# Design review: an antibody Fv against a Bacillales dUTPase

Target dUTPase sequence: MNLEKMLAAQAELDKYIVEKKGLQGVDLVPNTFLALQVELAEFANEGRWFKHWSDDQEPRTKVPVTAWGEPYKNPLLEEYVDCVHFFLSIANQKGWQDALYIYEEAVEDVRESGFDGGLTGIFLEMTYFINKSYFENPSEEKNEKWKEKFGFPQNQYWFRIAWILFLNIGINGFGFSLDRIEEAYWAKHKVNYQRQESGY

Starting Fv, numbered sequentially along each chain: VH: EVQLLESGGGLVQPGGSLRLSCAVSGIPADLFSMNWVRQAPGKGLEWIGIIMLTRFKLYATWAKGRFTISRDNSKNTVYLQMNSLRAEDTAVYYCARDDPLSHPFGYFDLWGQGTLVTVSS VL: DIQMTQSPSSVSASVGDRVTITCQSSPSEGPYIVSWYQQKPGKAPKLLIYEIDTLDSGVPSRFSGSGSGTDFTLTISSLQPEDFATYYCGGADIFLLRATFGGGTKVEIK

Modelled complex:
């Protein structure tokens, strides 16, 4: 997965939206965090695992577009990459791009960790760390000390934990590969650009 | 006061299995991460793995496939399941707290007393 | 996995001596956190220093930590009788969420 290209493409789309909507100088970080939370909920709705009251708890991964079946779409994967867009947007706005870096060893750890606590548990933990990265604002002095010793502010670390948990959900929970995630990202990115050009 | 107490050590034959317990007192065990660390007689410390707040788990490369960490919140206890045991697994096994809610992963501010596992014929 | 090379493996010293223990990490892609532990025979390790140079609560001020990059040091400015123990550095790659320990340094009375 080419995160460097994806981050650059996301920054261009975000800049285009800001210019088109006249939002220069507006702090969009709070709205972008809220948008991530909404998309995570929509992803969970397509995943359906938590709906203990329903007999239909299977993820929506193969939905026909036409009456005769083909082509098929994958709403679960589509909602998952909508979350990716907002992770990237937050990272660009906060300067936290290094939090999203994927080591080969980290990918192997994600594949091997498995789900011992279930999808509900890991999802709740992920959203806890997203909120912690937003709300926990250590003093400027503590952030500078952390940058000096470790190379990043503390709330960037919480954001990285959320990102690792998010990848674990996709890879181990639903069998997505990094290549499928990137491919779906580019497909959705093109649609988002077209919508902005048409006045969406 | 938070305290950690390991138990379940003992003598086991090669190829056998053993489950160690780390009983947590003073705080719910699901509010922090728990690590397992071992020390062979006369040797240094060796990190085994971690279980995080909601049971996300990571292991040292050498431990994968043979060792499993789990937690039972109703008993406030973290477990280390060890399978296919070998003589080189003979060690004192510690549980050690890491509080990732307060700081980056990487240091253990509270240790149990340890439990001895001996693997021999 | 990362590796921590700790030296010396042992030190023979007298009460009042200055003792310096070093730890060198293997190169790593991610940020690195170093901690120091004291272990007495038959006891569990005890955290002395975390986040490279921060003393844990109740640790005497004669202990200090320093370092950056891949090179880290524990210093005991004036050795006391209760300081005869084995000392370990602990290192963590916080991007991989993995930890390791140095080989240890036994500090013995001369």
């Amino acid at each position: 997965m080419n995160l460097e290209k994806m981050l650059a493409a996301q920054a261009e789309l975000d800049k285009y939206i800001v210019e088109k909507k006249g939002l220069q100088g507006v702090d969009l970080v709070p709205n972008t965090f809220l948008a991530l939370q909404v998309e995570l909920a929509e992803f969970a709705n397509e995943g359906r695992w938590f709906k203990h009251w329903s007999d239909d708890q299977e993820p929506r991964t193969k939905v026909p577009v036409t009456a005769w079946g083909e082509p098929y779409k994958n709403p679960l994967l589509e909602e998952y990459v909508d979350c990716v867009h907002f992770f990237l947007s937050i990272a660009n706005q906060k300067g936290w791009q290094d939090a999203l870096y994927i080591y080969e060893e980290a990918v192997e750890d994600v594949r091997e960790s498995g789900f011992d606590g279930g999808l509900t548990g890991i999802f709740l933990e992920m959203t806890y760390f997203i909120n912690k990265s937003y709300f926990e604002n250590p003093s400027e002095e503590k952030n500078e000390k952390w940058k000096e010793k470790f190379g990043f502010p503390q709330n960037q670390y919480w954001f990285r934990i959320a990102w690792i948990l998010f990848l674990n959900i996709g890879i181990n929970g639903f069998g997505f590969s990094l290549d499928r995630i990137e491919e779906a990202y580019w497909a959705k990115h093109k649609v988002n650009y077209q919508r902005q050009e048409s006045g969406y | 006061e938070v305290q950690l107490l390991e138990s379940g050590g003992g003598l086991v034959q090669p190829g056998g299995s053993l489950r160690l317990s780390c009983a947590v007192s003073g705080i719910p065990a699901d509010l922090f991460s728990m690590n397992w660390v071992r020390q062979a007689p006369g040797k240094g410390l060796e990190w085994i793995g971690i279980i995080m707040l909601t049971r996300f788990k990571l292991y040292a490369t050498w431990a994968k496939g043979r060792f499993t960490i789990s937690r039972d919140n109703s008993k406030n206890t973290v477990y280390l399941q060890m399978n296919s045991l070998r003589a080189e697994d003979t060690a004192v096994y510690y549980c050690a707290r890491d509080d990732p809610l307060s700081h980056p992963f990487g240091y253990f501010d509270l240790w149990g007393q340890g439990t001895l596992v001996t693997v021999s014929s | 996995d990362i590796q921590m090379t700790q030296s010396p493996s042992s030190v023979s010293a007298s009460v009042g001596d200055r003792v310096t223990i070093t730890c060198q990490s293997s190169p790593s892609e991610g940020p690195y956190i170093v901690s120091w532990y004291q272990q007495k025979p038959g006891k569990a390790p005890k955290l002395l220093i975390y986040e490279i140079d921060t003393l844990d609560s109740g640790v005497p001020s004669r202990f200090s930590g320093s370092g950056s990059g891949t090179d880290f040091t524990l210093t005991i400015s004036s050795l006391q009788p209760e300081d005869f123990a084995t000392y370990y550095c602990g290192g963590a790659d916080i991007f991989l969420l993995r930890a390791t320990f140095g080989g240890g340094t036994k500090v013995e009375i001369k």

All structures here are predicted, and every effect on binding is computed from those models rather than measured.

## VH L58A, VH L101F and VL R98G

Together, VH L58A, VH L101F and VL R98G are expected to weaken the complex greatly, so the starting design remains the running best. In that design, VH L58 in CDR-H2 rests against target D109, which also forms a salt bridge with VL R98 in CDR-L3. VH L101 in CDR-H3 touches target Y128 and makes a backbone hydrogen bond to K132.

The candidate has no reliable pose from which to read new contacts. Alanine and glycine strip side-chain support from around target D109, a plausible cost, but no swap can be singled out.

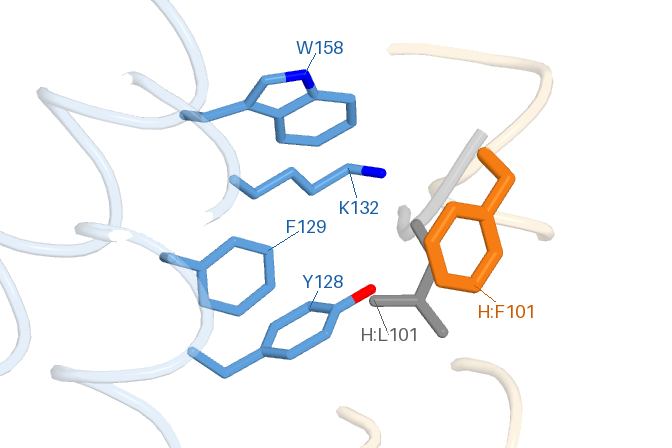
VH L101F laid onto the earlier pose near target Y128, F129, K132 and W158, with the old side chain gray, the new one orange and target residues blue. Here and below, any dashes link polar atoms that lie close in one sampled model; a bond that most other predictions lack is treated as absent in the text.

## VH L58F, VH F105V and VL F95Y

For VH L58F, VH F105V and VL F95Y, predicted binding holds about level, and the running best stays. VH F58 touches target D109 as leucine did. In CDR-H3, VH V105 loses the backbone hydrogen bond to target Y157. In CDR-L3, VL Y95 trades target Y103 and F152 for Y101, while keeping its contact and backbone hydrogen bond with R160. These positions seem to have some latitude, although gains and losses may cancel.

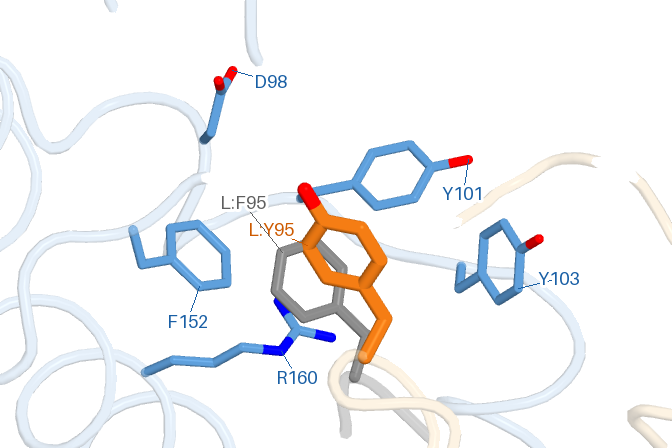
VL F95Y with target D98, Y101, Y103, F152 and R160.

## VH L101M, VL F95V and VL R98G

Under VH L101M, VL F95V and VL R98G, predicted affinity moves downward, and the swaps are dropped. The model settles on no dependable pose. Methionine keeps VH 101 hydrophobic, but valine at VL 95 offers much less surface than the ring that met target Y103, F152 and R160. Glycine at VL 98 cannot pair with target D109. That swap now appears in both weakened candidates, which makes it a suspect without isolating it.

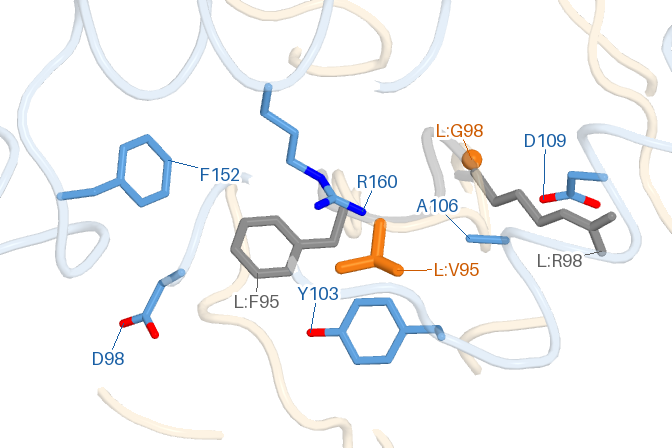
VL F95V and VL R98G laid onto the earlier pose near target D98, Y103, A106, D109, F152 and R160.

## VL L97P

VL L97P is expected to leave the complex about as strong as before, and it is not kept. The CDR-L3 leucine lies against target I161 and I164, whereas proline makes no lasting contact. Neighboring VL L96 leaves target Y103 and picks up D109 and I164, so a local rearrangement may cover the loss.

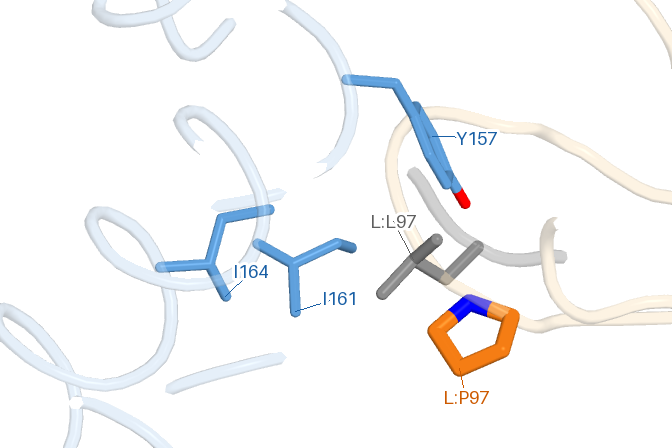
VL L97P with target Y157, I161 and I164.

## VH P104K, VL I94V and VL R98K

With VH P104K, VL I94V and VL R98K, modelled binding changes little, and the running best stands. Both CDR-L3 swaps are conservative: VL V94 still meets target F152 and Y157, and VL K98 retains the salt bridge to D109.

CDR-H3 changes more. VH K104 gives up the proline's contacts with target W146 and Y157, and the backbone hydrogen bonds from VH L101 and F105 disappear. VH R55 also leaves target D116. Possibly in compensation, VH H103 gains a hydrogen bond to target E136 and VH F105 settles against Y157.

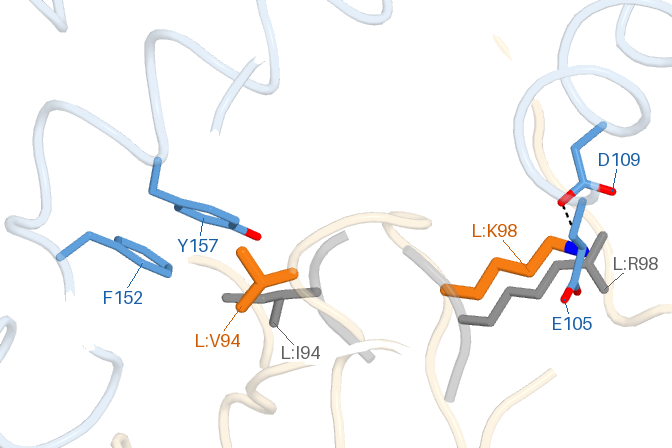
VL I94V and VL R98K with target E105, D109, F152 and Y157.

## VH T54V

Under VH T54V, predicted affinity hardly moves, so threonine stays. This CDR-H2 residue sits against target G121 and E125. Valine, similar in shape but lacking the hydroxyl, keeps those contacts and the backbone hydrogen bond to E125 while losing the side-chain one. Fit appears to matter more here than the hydroxyl does.

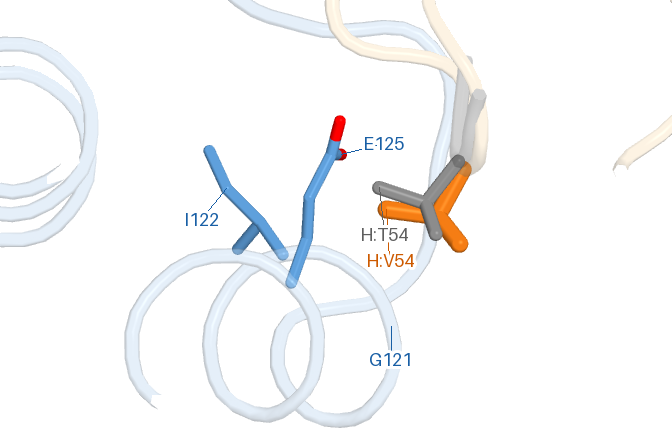
VH T54V with target G121, I122 and E125.

## VL D53R

VL D53R is expected to weaken the complex severely and is set aside. The CDR-L2 aspartate forms a salt bridge with target K149, and with arginine there the model finds no trustworthy pose. The likely reason is that an attractive pair gives way to a bulky positive side chain facing a positive lysine.

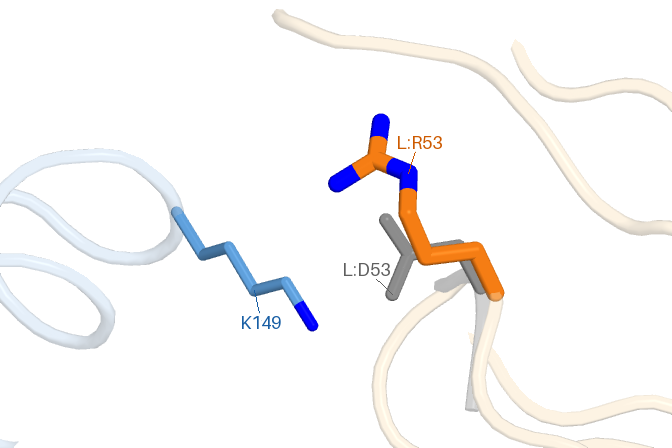
VL D53R laid onto the earlier pose near target K149.

## VL D53E

For VL D53E, predicted binding is essentially level, and aspartate remains. Glutamate preserves the salt bridge with target K149 and also lies against that lysine. Read beside the arginine result, this suggests that the sign of the charge matters more than side-chain length.

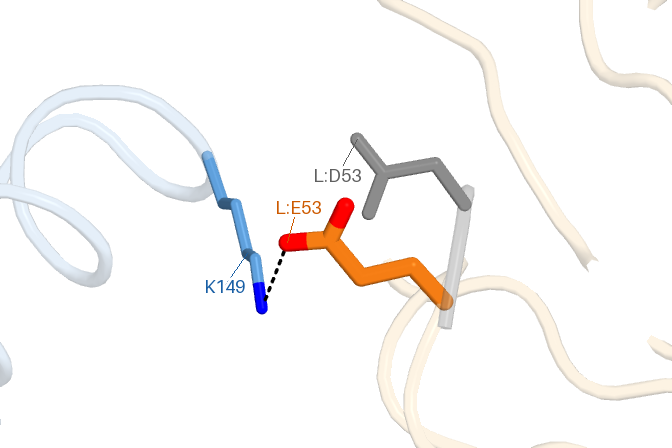
VL D53E with target K149.

## VH F56Y, VH S102K and VL I94T

Under VH F56Y, VH S102K and VL I94T, computed affinity falls steeply, and none is carried forward. In the running best, VH F56 in CDR-H2 nestles against target S113, L165 and N168, VL I94 meets F152 and Y157, and VH S102 in CDR-H3 has no consistent partner.

The candidate's pose is too uncertain to interpret. Hydroxyls at VH 56 and VL 94 may be costly to bury against partly or largely nonpolar surfaces, and the lysine adds bulk and charge. Any of these could be responsible.

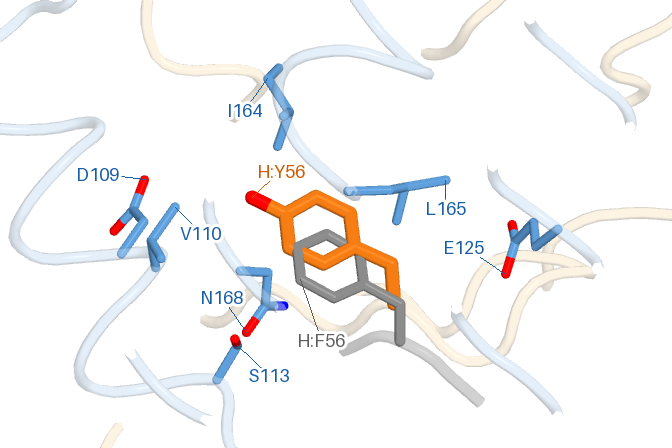
VH F56Y laid onto the earlier pose near target D109, V110, S113, E125, I164, L165 and N168.

## VL L96F

VL L96F is expected to strengthen the complex, and this candidate becomes the running best. Phenylalanine touches the same target residues as leucine, Y103 and A106, but its broad ring may cover them more fully. Elsewhere, framework residue VL D1 gains a backbone hydrogen bond to target E105, and VL L97 loses touch with I161. The predicted gain belongs to this lone swap, though it could arise from the ring itself or from the adjustments around it.

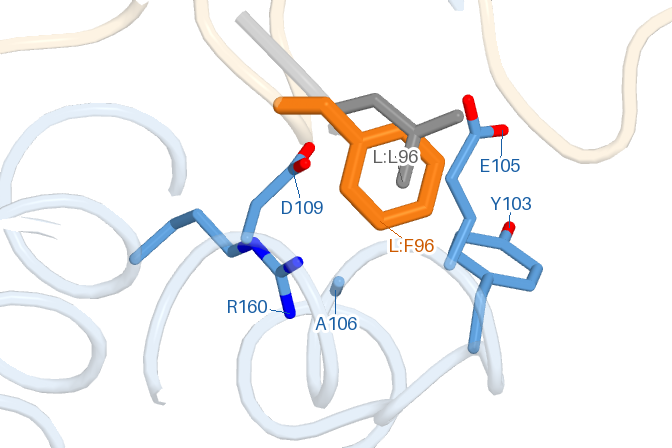
VL L96F with target Y103, E105, A106, D109 and R160.

## VH L53V, VH L101F and VL T54S

With VH L53V, VH L101F and VL T54S added to the VL L96F design, predicted binding worsens, and they are discarded. VH 53 in CDR-H2 only grazes target E125 with either side chain. VH F101 keeps the contacts that leucine now has with target Y128 and F129 and reaches E125, but loses the backbone hydrogen bond to K132. In CDR-L2, VL S54 loses the threonine's hydrogen bond to target K145. The missing bonds may contribute, but their shares cannot be separated.

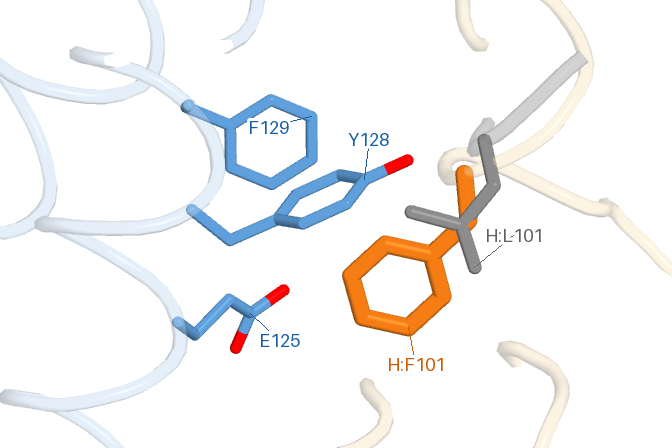
VH L101F with target E125, Y128 and F129.

## VH L53Y, VH K57R and VL R98Y

Under VH L53Y, VH K57R and VL R98Y, predicted affinity drops sharply, leaving the running best in place. VH Y53 reaches target Y128, and VH F105 gains I161. In CDR-H2, VH R57 stays against target D116 but lacks the lysine's backbone hydrogen bond with G114.

VL Y98 makes no stable contact, forfeiting the arginine's salt bridges to target E105 and D109. VH L58 and VL D1 also lose their contacts with these acidic residues. Every candidate lacking a positive charge at VL 98 has so far declined in the predictions, while the one with lysine holds level. That points to the charge, although other swaps always accompany it.

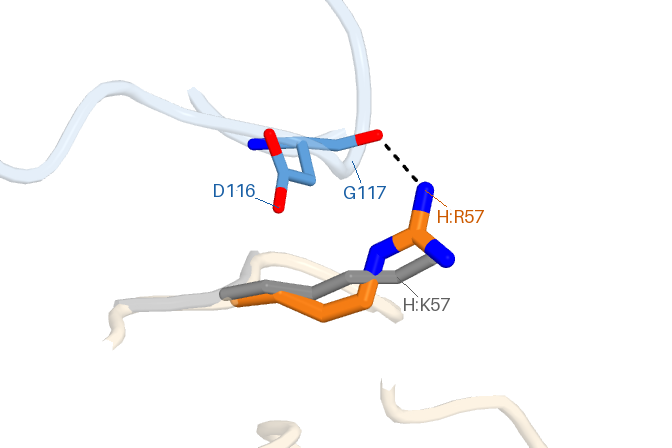
VH K57R, with the old binder laid onto the new pose, near target D116 and G117.

## VH L101D, VL P31V and VL F95Q

VH L101D, VL P31V and VL F95Q together are expected to strengthen the complex greatly, and the candidate becomes the running best. VH D101 gives up the leucine's contacts with target Y128, F129 and K132. In CDR-L1, VL V31 keeps target F152 but leaves F150. VL Q95 moves off target F152 and R160 to lie against I102 and Y103, and its amide hydrogen bonds to the Y103 backbone, which a phenylalanine side chain cannot do.

The pose also shifts. VH M52 now meets target E125, and VH T54 gains L124 and a hydrogen bond to the G121 backbone. VH R55 leaves target D116 and G117, and VH F56 leaves S113. Since the swapped residues lose so much contact, the benefit may come from reseating the whole Fv. No swap can take the credit alone.

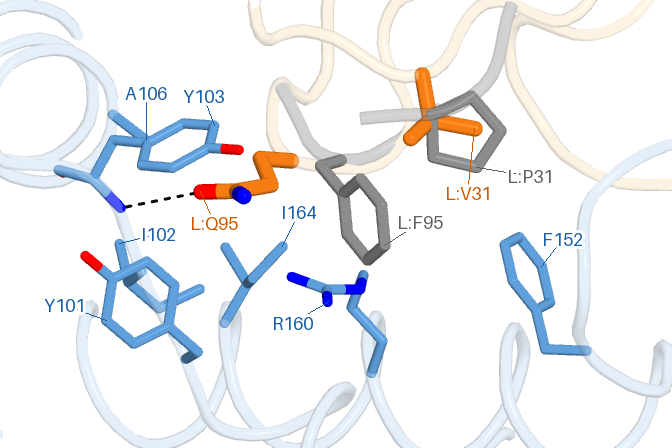
VL F95Q and VL P31V with target Y101, I102, Y103, A106, F152, R160 and I164.

## VH K57T

For VH K57T, predicted binding holds about steady, so lysine is retained. In the shifted pose, the lysine touches target D116 without a salt bridge. Threonine replaces that contact with a hydrogen bond between the two backbones, and VL P27 gains target E105. The positive charge seems dispensable in this arrangement.

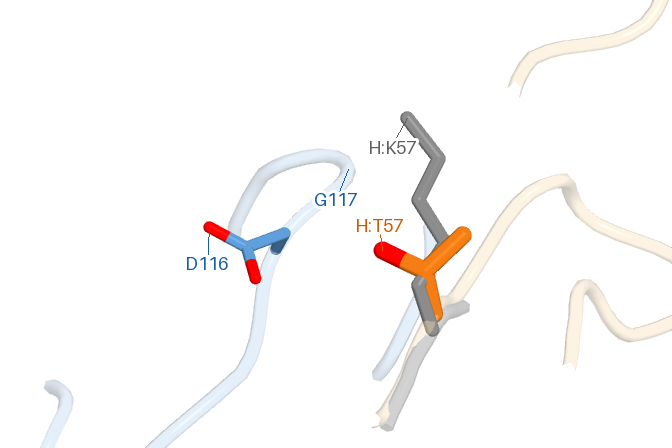
VH K57T with target D116 and G117.

## The final design

The best design carries VH L101D with VL P31V, F95Q and L96F. It is predicted to bind far better than the start, with a confidently modelled interface.

Final sequence: VH: EVQLLESGGGLVQPGGSLRLSCAVSGIPADLFSMNWVRQAPGKGLEWIGIIMLTRFKLYATWAKGRFTISRDNSKNTVYLQMNSLRAEDTAVYYCARDDPDSHPFGYFDLWGQGTLVTVSS VL: DIQMTQSPSSVSASVGDRVTITCQSSPSEGVYIVSWYQQKPGKAPKLLIYEIDTLDSGVPSRFSGSGSGTDFTLTISSLQPEDFATYYCGGADIQFLRATFGGGTKVEIK

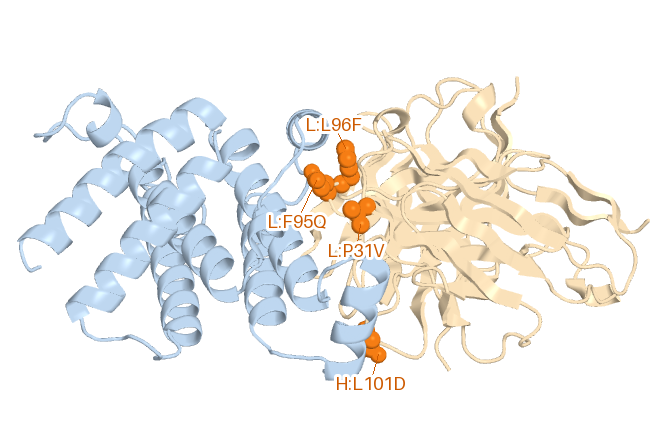
The whole final complex, with the target pale blue, the binder pale orange and side chains that differ from the start as orange spheres.

## What this target wants from a binder

The predictions favor complementary charges at opposite sides of the site: aspartate or glutamate at VL 53 for target K149 and, less conclusively, arginine or lysine at VL 98 for target D109. They also favor phenylalanine at VL 96, which in the final pose covers target E105, A106 and D109.

Nonpolar side chains carry much of the remaining modelled interface. VL V31, I33 and I94 share the target's aromatic patch of W146, F150, F152 and Y157. VH F56 lies against target F115, I122, E125 and L165, and VH P104 against F129 and I161. VH 54 suits a small branched residue beside target G121 and E125. Glutamine at VL 95 provides a hydrogen bond to the target's Y103 backbone, but is best kept with VL V31 and VH D101, since their predicted benefit is only seen together.

The clearest thing to avoid is a positive charge facing target K149. On weaker evidence from combined swaps, the predictions also discourage removing the charge at VL 98, adding hydroxyls at VH 56 and VL 94, or placing phenylalanine or methionine at VH 101.